# Substitutions in a minibinder against an RNA helicase

Target, an RNA helicase: MKLQQTIQWVLDKLKSEGCLYQDDVVDYLVKNKIDEHLKENADGNLVLHTSVINAFRKVTEHTIVWVKPERYWRYRVPEDEPGREARG

Starting minibinder: SLSKEEKRREKNKKLAKEAIKEYKKIKKIRESGEKEKAKELAEDFFFYMFENIDLGEEDDDEPGYYGKYYDDVLKVLDDIGDKLWKIIQ

This is the structural model for those sequences.
Amino acid sequence: MKLQQTIQWVLDKLKSEGCLYQDDVVDYLVKNKIDEHLKENADGNLVLHTSVINAFRKVTEHTIVWVKPERYWRYRVPEDEPGREARG
Amino acid sequence: SLSKEEKRREKNKKLAKEAIKEYKKIKKIRESGEKEKAKELAEDFFFYMFENIDLGEEDDDEPGYYGKYYDDVLKVLDDIGDKLWKIIQ
């Protein structure tokens, strides 16, 4: 699976749902056996590969925010404070 | 011998040189009127670039992924990423 295809799926899913949990993306990749886009973090938990995060962050940096306590993405609104998680 | 940080910067510097060269090539192709080809090449290199950037230590699976040492080399790569994405869209 090319990285581009994974990013497109995430973007499409986010667009259709309005918000997207990181764990739901991980579950999709596991179900579809796209192991190259997954990694284990320092605690041994399965998370998105750094390349996925980097590319997704870049293509969404002006439109999407990361809500850290709940670990999900949603569209930015005018009331959002500057510098909220997504690096500019 | 180079420190861990110096090795990371060296790798990113090589990638930045490659990125500058590839962007210039893509820009020429776009300006020649081959916009679909330029878009394809920009898309391919954009994702290649983000697969190969070494952002340093990442204990954190959080999308605020730039390491604590955002430097001039990473800025070049970041700026080229913006330019490539503009062609892709």

Every structure and every verdict on binding here comes from a computed prediction of the interface, not from measurement.

## Trial 1: E62Y

E62Y leaves predicted affinity about the same, so the starting design remains the baseline. In the binder's loop, Glu62 hydrogen-bonds to target Trp66 and rests against Lys68, but also lies near the target's like-charged Glu85. Tyrosine gives up these interactions and leans on Glu85, while binder Asp60 gains a backbone hydrogen bond to target Arg71. The gains and losses may roughly cancel.

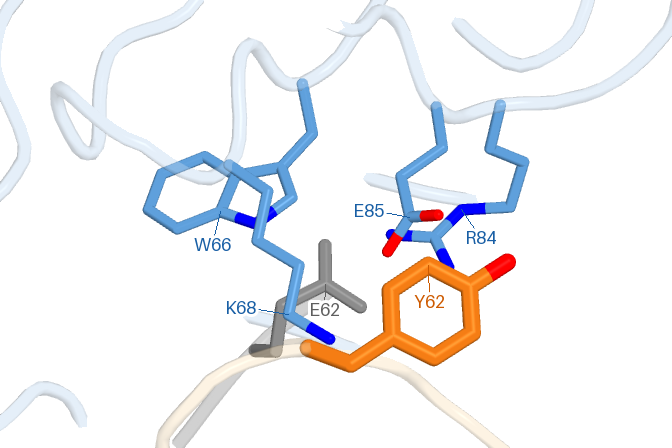
E62Y beside target Trp66, Lys68, Arg84 and Glu85, with the old side chain in gray, the new one in orange and target residues in blue. Dashes in these pictures mark polar contacts in a single prediction; the text counts only contacts that most of the models share.

## Trial 2: F46D

With F46D, the design is far less likely to bind, by the model, and the substitution is dropped. Phe46, on binder helix 2, lies against target Lys58 and Val59. With aspartate there, no reliable bound arrangement emerges. Despite the nearby lysine, this spot appears to need a large nonpolar side chain more than a negative charge.

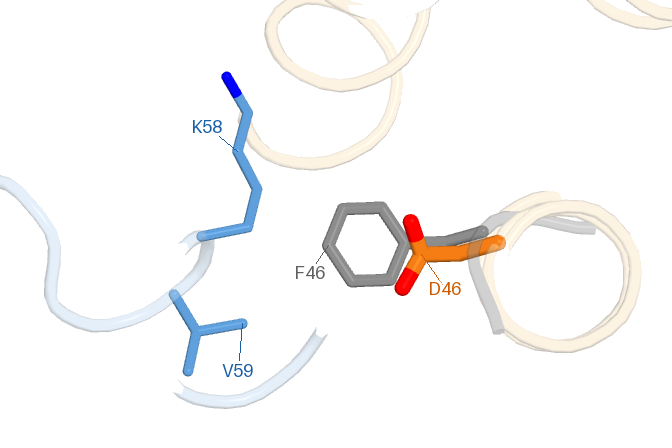
F46D near target Lys58 and Val59, with the variant laid onto the earlier design's pose.

## Trial 3: G81E

G81E is predicted to boost binding and joins the baseline. Gly81, on binder helix 3, only grazes target Lys58, whereas glutamate lies along the lysine and forms a salt bridge with it. Adding to the acidic cluster of binder Asp78 and Asp82 plausibly accounts for the gain, although binder Asp60 also picks up hydrogen bonds to target Asn41 and Arg71.

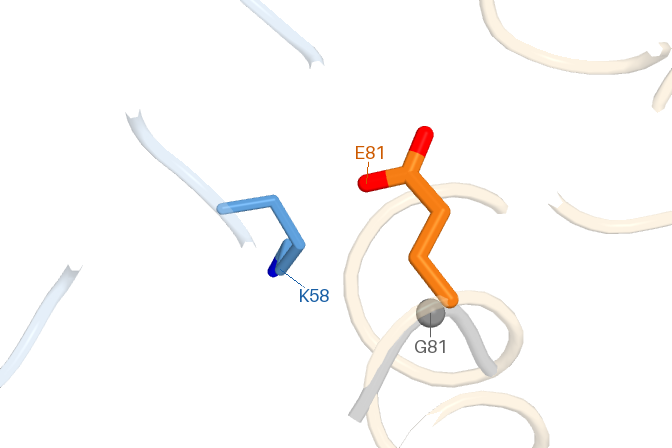
G81E beside target Lys58.

## Trial 4: P63G

P63G makes little difference in silico, and the baseline stands. Pro63 in the binder's loop sits against target Ile53 and Trp66, which glycine merely brushes. Binder Asp60 also loses its hydrogen bonds, and binder Glu62 its salt bridge to target Lys68. That so much can go without a penalty suggests these loop contacts contribute little.

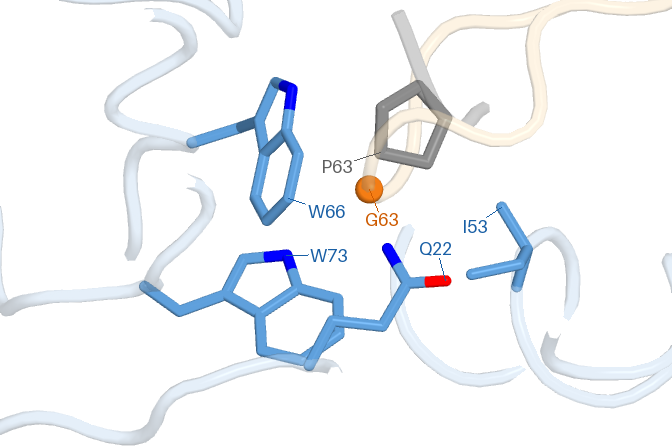
P63G with target Gln22, Ile53, Trp66 and Trp73.

## Trial 5: F47D

Predicted affinity falls sharply with F47D, which is not kept. Phe47, on binder helix 2, covers target Leu3, Gln4 and Ile7. Aspartate still touches Leu3 and hydrogen-bonds to the backbone there and at Gln4, but no longer reaches Ile7. Binder Glu43, Phe46 and Glu51 lose contacts too. The new polar bonds, including a salt bridge from binder Asp44 to target Lys2, seem a poor exchange for covering a hydrophobic patch.

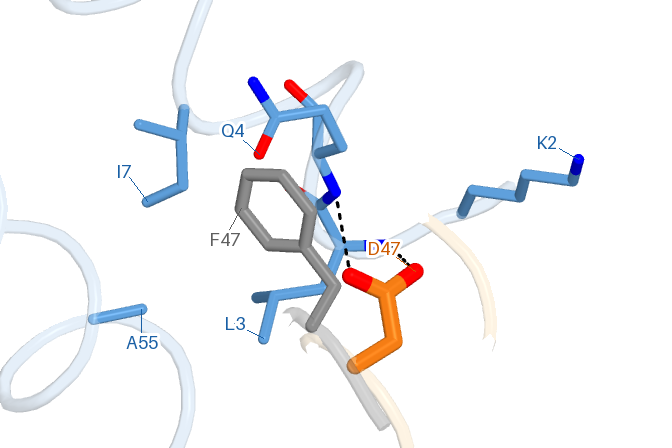
F47D among target Lys2, Leu3, Gln4, Ile7 and Ala55.

## Trial 6: E62A/D78I

The E62A/D78I variant is expected to be a weaker binder than the baseline and is set aside. In the binder's loop, alanine removes the salt bridge from Glu62 to target Lys68. On helix 3, isoleucine removes the one from Asp78 to target Lys58 and finds no lasting contact of its own. Lost charge pairing is a likely cause, but the cost cannot be assigned to either substitution.

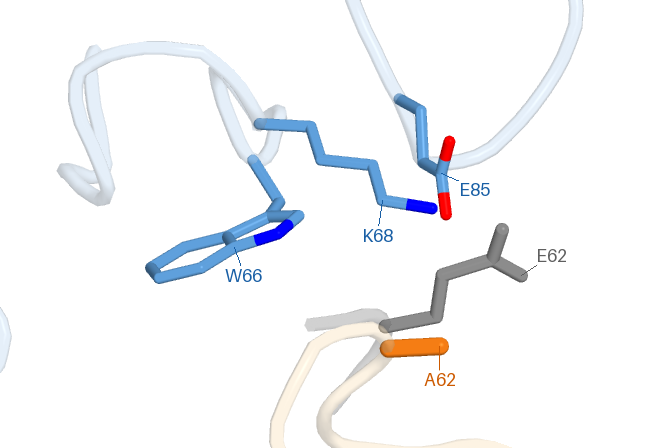
E62A with target Trp66, Lys68 and Glu85.

## Trial 7: D82N/W85Y

D82N/W85Y performs about as well as the baseline in silico and is not carried forward. Both positions are on binder helix 3. Asn82 replaces a salt bridge to target Lys58 with a hydrogen bond, while removing a negative charge close to target Glu61. Binder Tyr85 meets target Val59 as the tryptophan does. Each conservative change keeps its main partner, which may explain the even result.

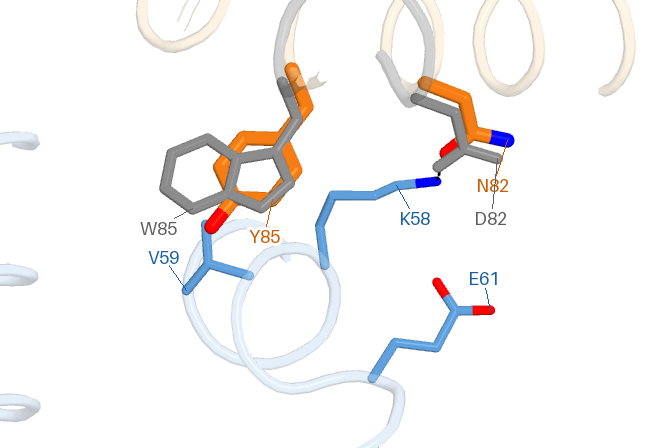
D82N/W85Y with target Lys58, Val59 and Glu61.

## Trial 8: P63L

Predicted affinity holds roughly steady with P63L, and the baseline keeps its proline. Leucine does not reproduce the fit of binder Pro63 against target Ile53 and Trp66, making only light contact with Ile53 and Arg57. Hydrogen bonds from binder Asp60 to target Arg71 and from binder Tyr66 to target Arg57 also disappear. Again, the proline's own contacts look dispensable.

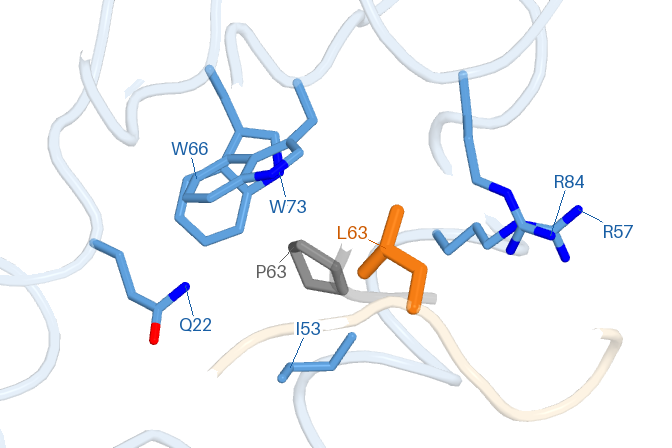
P63L near target Ile53, Arg57, Trp66 and Trp73.

## Trial 9: P63N

P63N underperforms the baseline in silico and is discarded. Asparagine in the binder's loop stays against target Trp66 but leaves Ile53. Nearby, binder Asp61 gains a salt bridge to target Lys68, and binder Tyr65 meets target Arg57 and Arg84, while binder Asp60 and Tyr66 lose hydrogen bonds. Glycine and leucine incur similar losses at no apparent cost, so the contacts do not clearly explain this result.

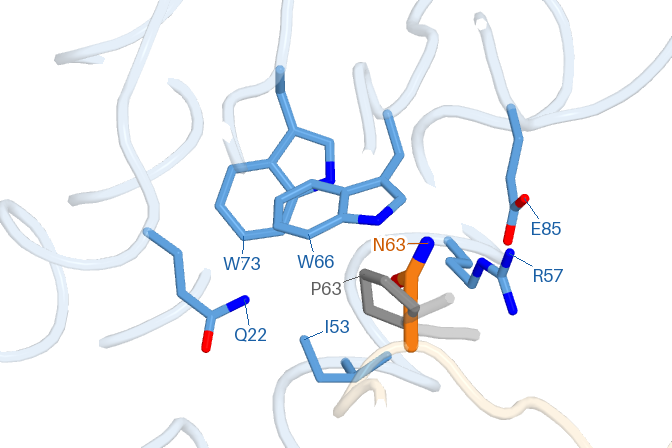
P63N near target Ile53, Arg57, Trp66 and Trp73.

## Trial 10: L55Y

L55Y makes the design more likely to bind, by the model, and the baseline now carries G81E/L55Y. Leucine and tyrosine at this binder loop position both lie against target Thr50 and Asn54, and binder Asp60 loses its hydrogen bonds in the variant. The contacts alone therefore do not explain the gain. A flat ring with a hydroxyl group may suit this polar stretch of helix better than a branched aliphatic chain.

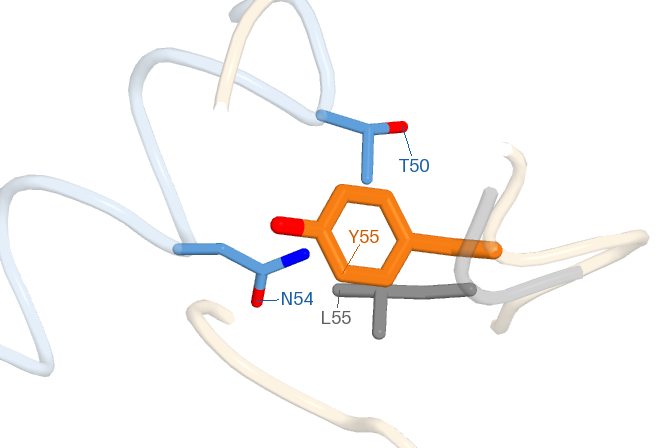
L55Y beside target Thr50 and Asn54.

## Trial 11: F46V

F46V is predicted to diminish binding greatly, so the baseline retains Phe46. Valine on binder helix 2 makes no persistent contact where the ring reaches target Lys58 and Val59. Binder Glu43 also parts from target Gln4, and binder Phe50 from target Asn54. Together with F46D, this suggests that nonpolar character is not enough and that the position needs phenylalanine's reach.

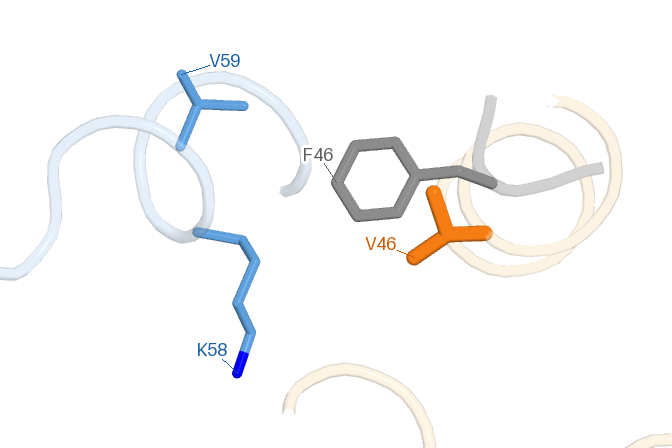
F46V with target Lys58 and Val59.

## Trial 12: F50V

Predicted affinity falls with F50V, and the baseline is unchanged. Phe50, on binder helix 2, spans target Asn54, Ala55 and Lys58. Valine contacts Ser51, Asn54 and Ala55 on the same target helix but misses Lys58. Binder Phe47 also loses target Ile7, and binder Tyr55 loses target Thr50. New polar contacts, such as a salt bridge from binder Glu58 to target Lys39, apparently do not make up for the missing ring.

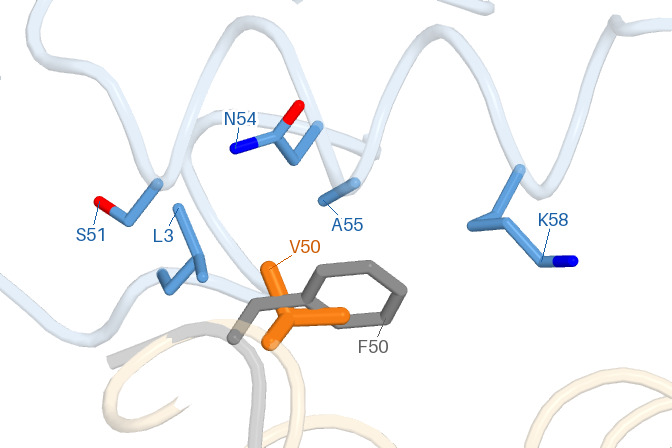
F50V among target Leu3, Ser51, Asn54, Ala55 and Lys58.

## Trial 13: F50E

F50E yields what is expected to be a weaker binder and is not adopted. Glutamate lies against target Thr50, Ser51 and Asn54 and hydrogen-bonds to the last, giving up the ring's contacts with Ala55 and Lys58. Binder Phe46 shifts from target Val59 to Ala55. The charged side chain finds polar partners, but these seem worth less than phenylalanine's nonpolar fit.

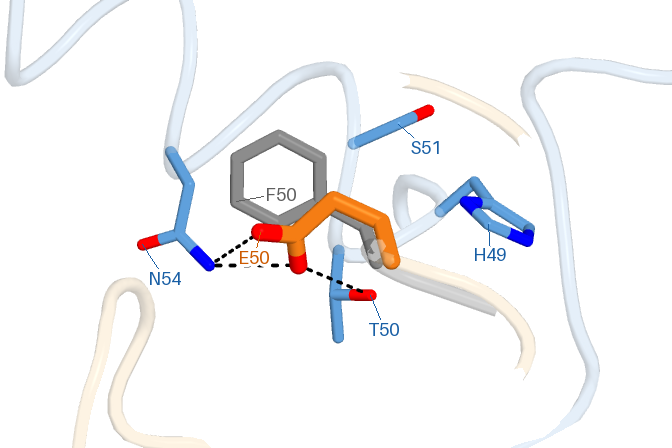
F50E with target His49, Thr50, Ser51 and Asn54, with the old binder laid onto the new pose.

## Trial 14: F50W

By the model, F50W leaves the design far less likely to bind, and it is rejected. Binder Phe50 nestles against target Asn54, Ala55 and Lys58, but the tryptophan variant cannot be placed on the target with any certainty. Aromatic character alone is evidently insufficient, perhaps because the larger indole does not fit between the helices.

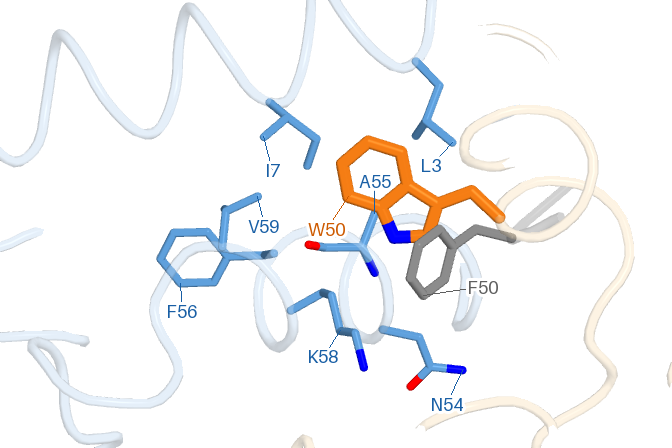
F50W with target Leu3, Ile7, Asn54, Ala55, Lys58 and Val59.

## Trial 15: F47G/W85Y

F47G/W85Y underperforms by a wide margin in silico, and neither substitution is kept. On binder helix 2, glycine reduces the ring's coverage of target Leu3, Gln4 and Ile7 to a faint touch on Leu3, and binder Glu43, Glu51 and Tyr55 lose contacts as well. On helix 3, Tyr85 still meets target Val59. The pattern resembles that of F47D, although this trial does not separate the two substitutions.

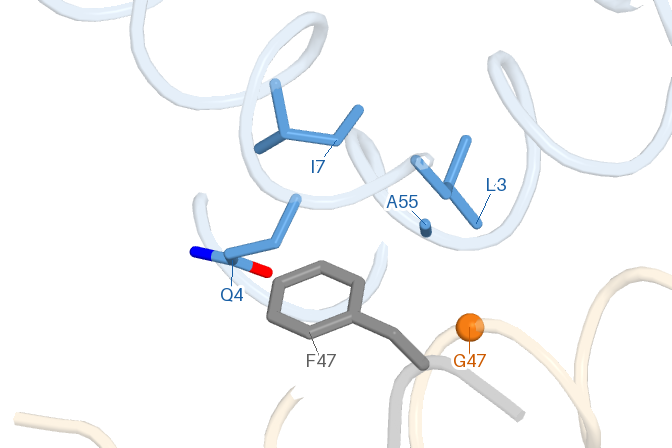
F47G with target Leu3, Gln4, Ile7 and Ala55.

## Trial 16: E43I/P63G

Predicted affinity rises with E43I/P63G, and both substitutions enter the baseline. On binder helix 2, Glu43 hydrogen-bonds to target Gln4, which isoleucine only skims. In the loop, glycine gives up the proline's contacts, here with target Trp66 and Trp73. Binder Tyr65 now reaches target Asn54, and binder Glu62 no longer sits near the like-charged target Glu85. Since both substituted positions lose contacts, the benefit may be indirect. P63G alone is neutral on an earlier baseline, but E43I is never tried alone, so the gain belongs to the pair.

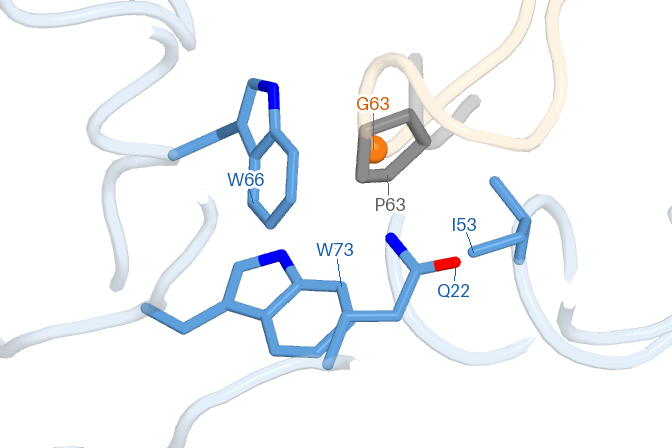
P63G beside target Gln22, Ile53, Trp66 and Trp73.

## Trial 17: F50W

On the updated baseline, F50W is predicted to diminish binding severely and is dropped. Binder Phe50 now touches target Ser51 as well as Asn54, Ala55 and Lys58, while tryptophan again gives no dependable complex. The same result in two backgrounds supports the idea of a size limit at this site.

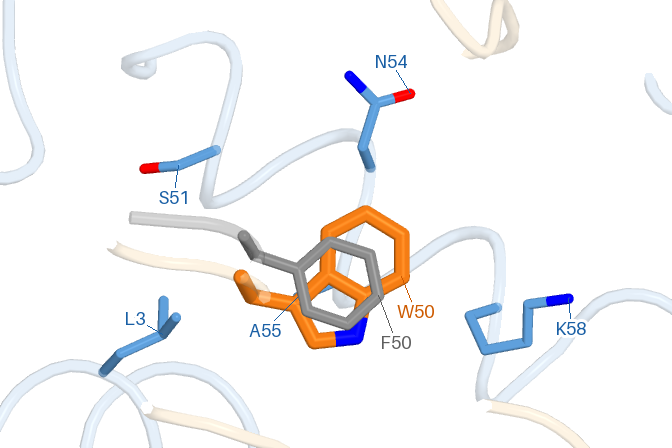
F50W among target Leu3, Ser51, Asn54, Ala55 and Lys58.

## Trial 18: F50V

With F50V, this baseline is expected to become a much weaker binder, so phenylalanine stays. Valine keeps target Ser51 and Ala55 and picks up Leu3, but loses Asn54 and Lys58. Binder Phe47 leaves target Ile7, binder Tyr65 leaves target Asn54, and the salt bridge from binder Glu81 to target Lys58 breaks. The penalty is larger than in trial 12, possibly because the ring also supports these surrounding contacts.

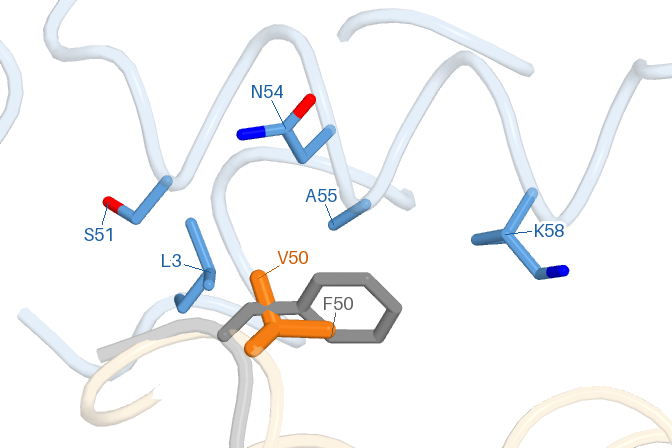
F50V beside target Leu3, Ser51, Asn54, Ala55 and Lys58.

## Trial 19: D60E

D60E leaves the design about as likely to bind, by the model, and is not taken up. Asp60 in the binder's loop has no stable partner in this baseline, and the longer glutamate approaches the like-charged target Asp43. Any repulsion may be offset elsewhere, as binder Phe47 reaches target Ala55 and binder Asp61 gains a backbone hydrogen bond to target Trp66.

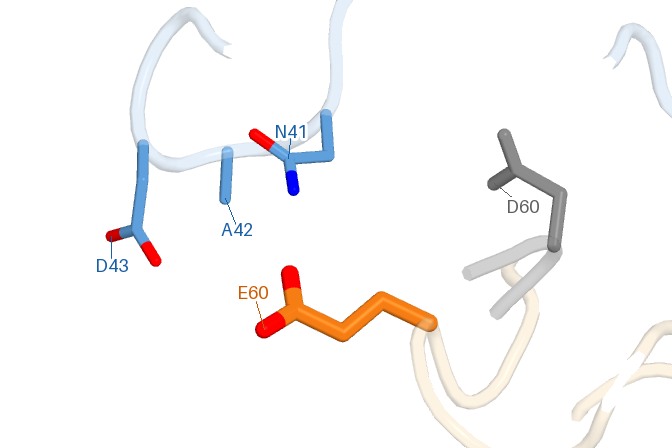
D60E near target Asn41, Ala42 and Asp43, with the old binder laid onto the new pose.

## The final design and what the target wants

The best design is the baseline from trial 16, carrying E43I/L55Y/P63G/G81E. It far outperforms the starting design in silico, and its interface is predicted with confidence.

Final sequence: SLSKEEKRREKNKKLAKEAIKEYKKIKKIRESGEKEKAKELAIDFFFYMFENIDYGEEDDDEGGYYGKYYDDVLKVLDDIEDKLWKIIQ

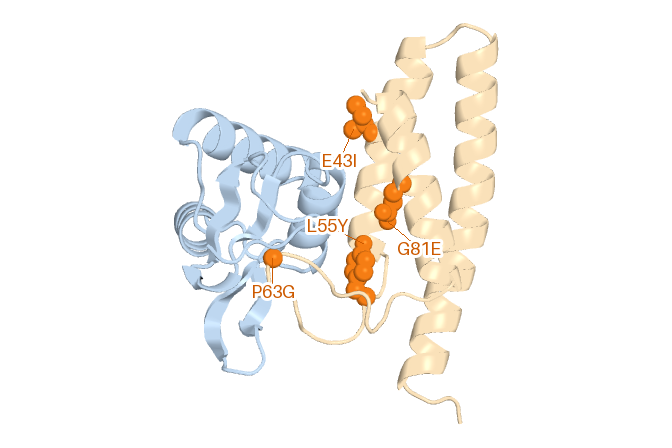
The whole final complex, with the target in pale blue, the binder in pale orange and the side chains that differ from the start as orange spheres.

The predictions favor an interface built on the phenylalanines of binder helix 2. Phe46 lies against target Lys58 and Val59, Phe47 covers target Leu3, Gln4 and Ile7, and Phe50 spans target Ser51, Asn54, Ala55 and Lys58.

Around this core, they favor acidic side chains on binder helix 3, where Glu81 joins Asp78 and Asp82 in pairing with target Lys58. Asparagine at binder position 82 is tolerated together with tyrosine at 85, which keeps an aromatic ring on target Val59. In the binder's loop, tyrosine is preferred to leucine at 55, facing target Thr50 and Asn54, while binder positions 60, 62 and 63 accept some changes. Isoleucine at binder position 43 is favored in combination with glycine at 63.

The binder changes to avoid, by these predictions, are small or acidic side chains in place of the core phenylalanines, tryptophan at 50, asparagine at 63, and the joint removal of the acids at 62 and 78.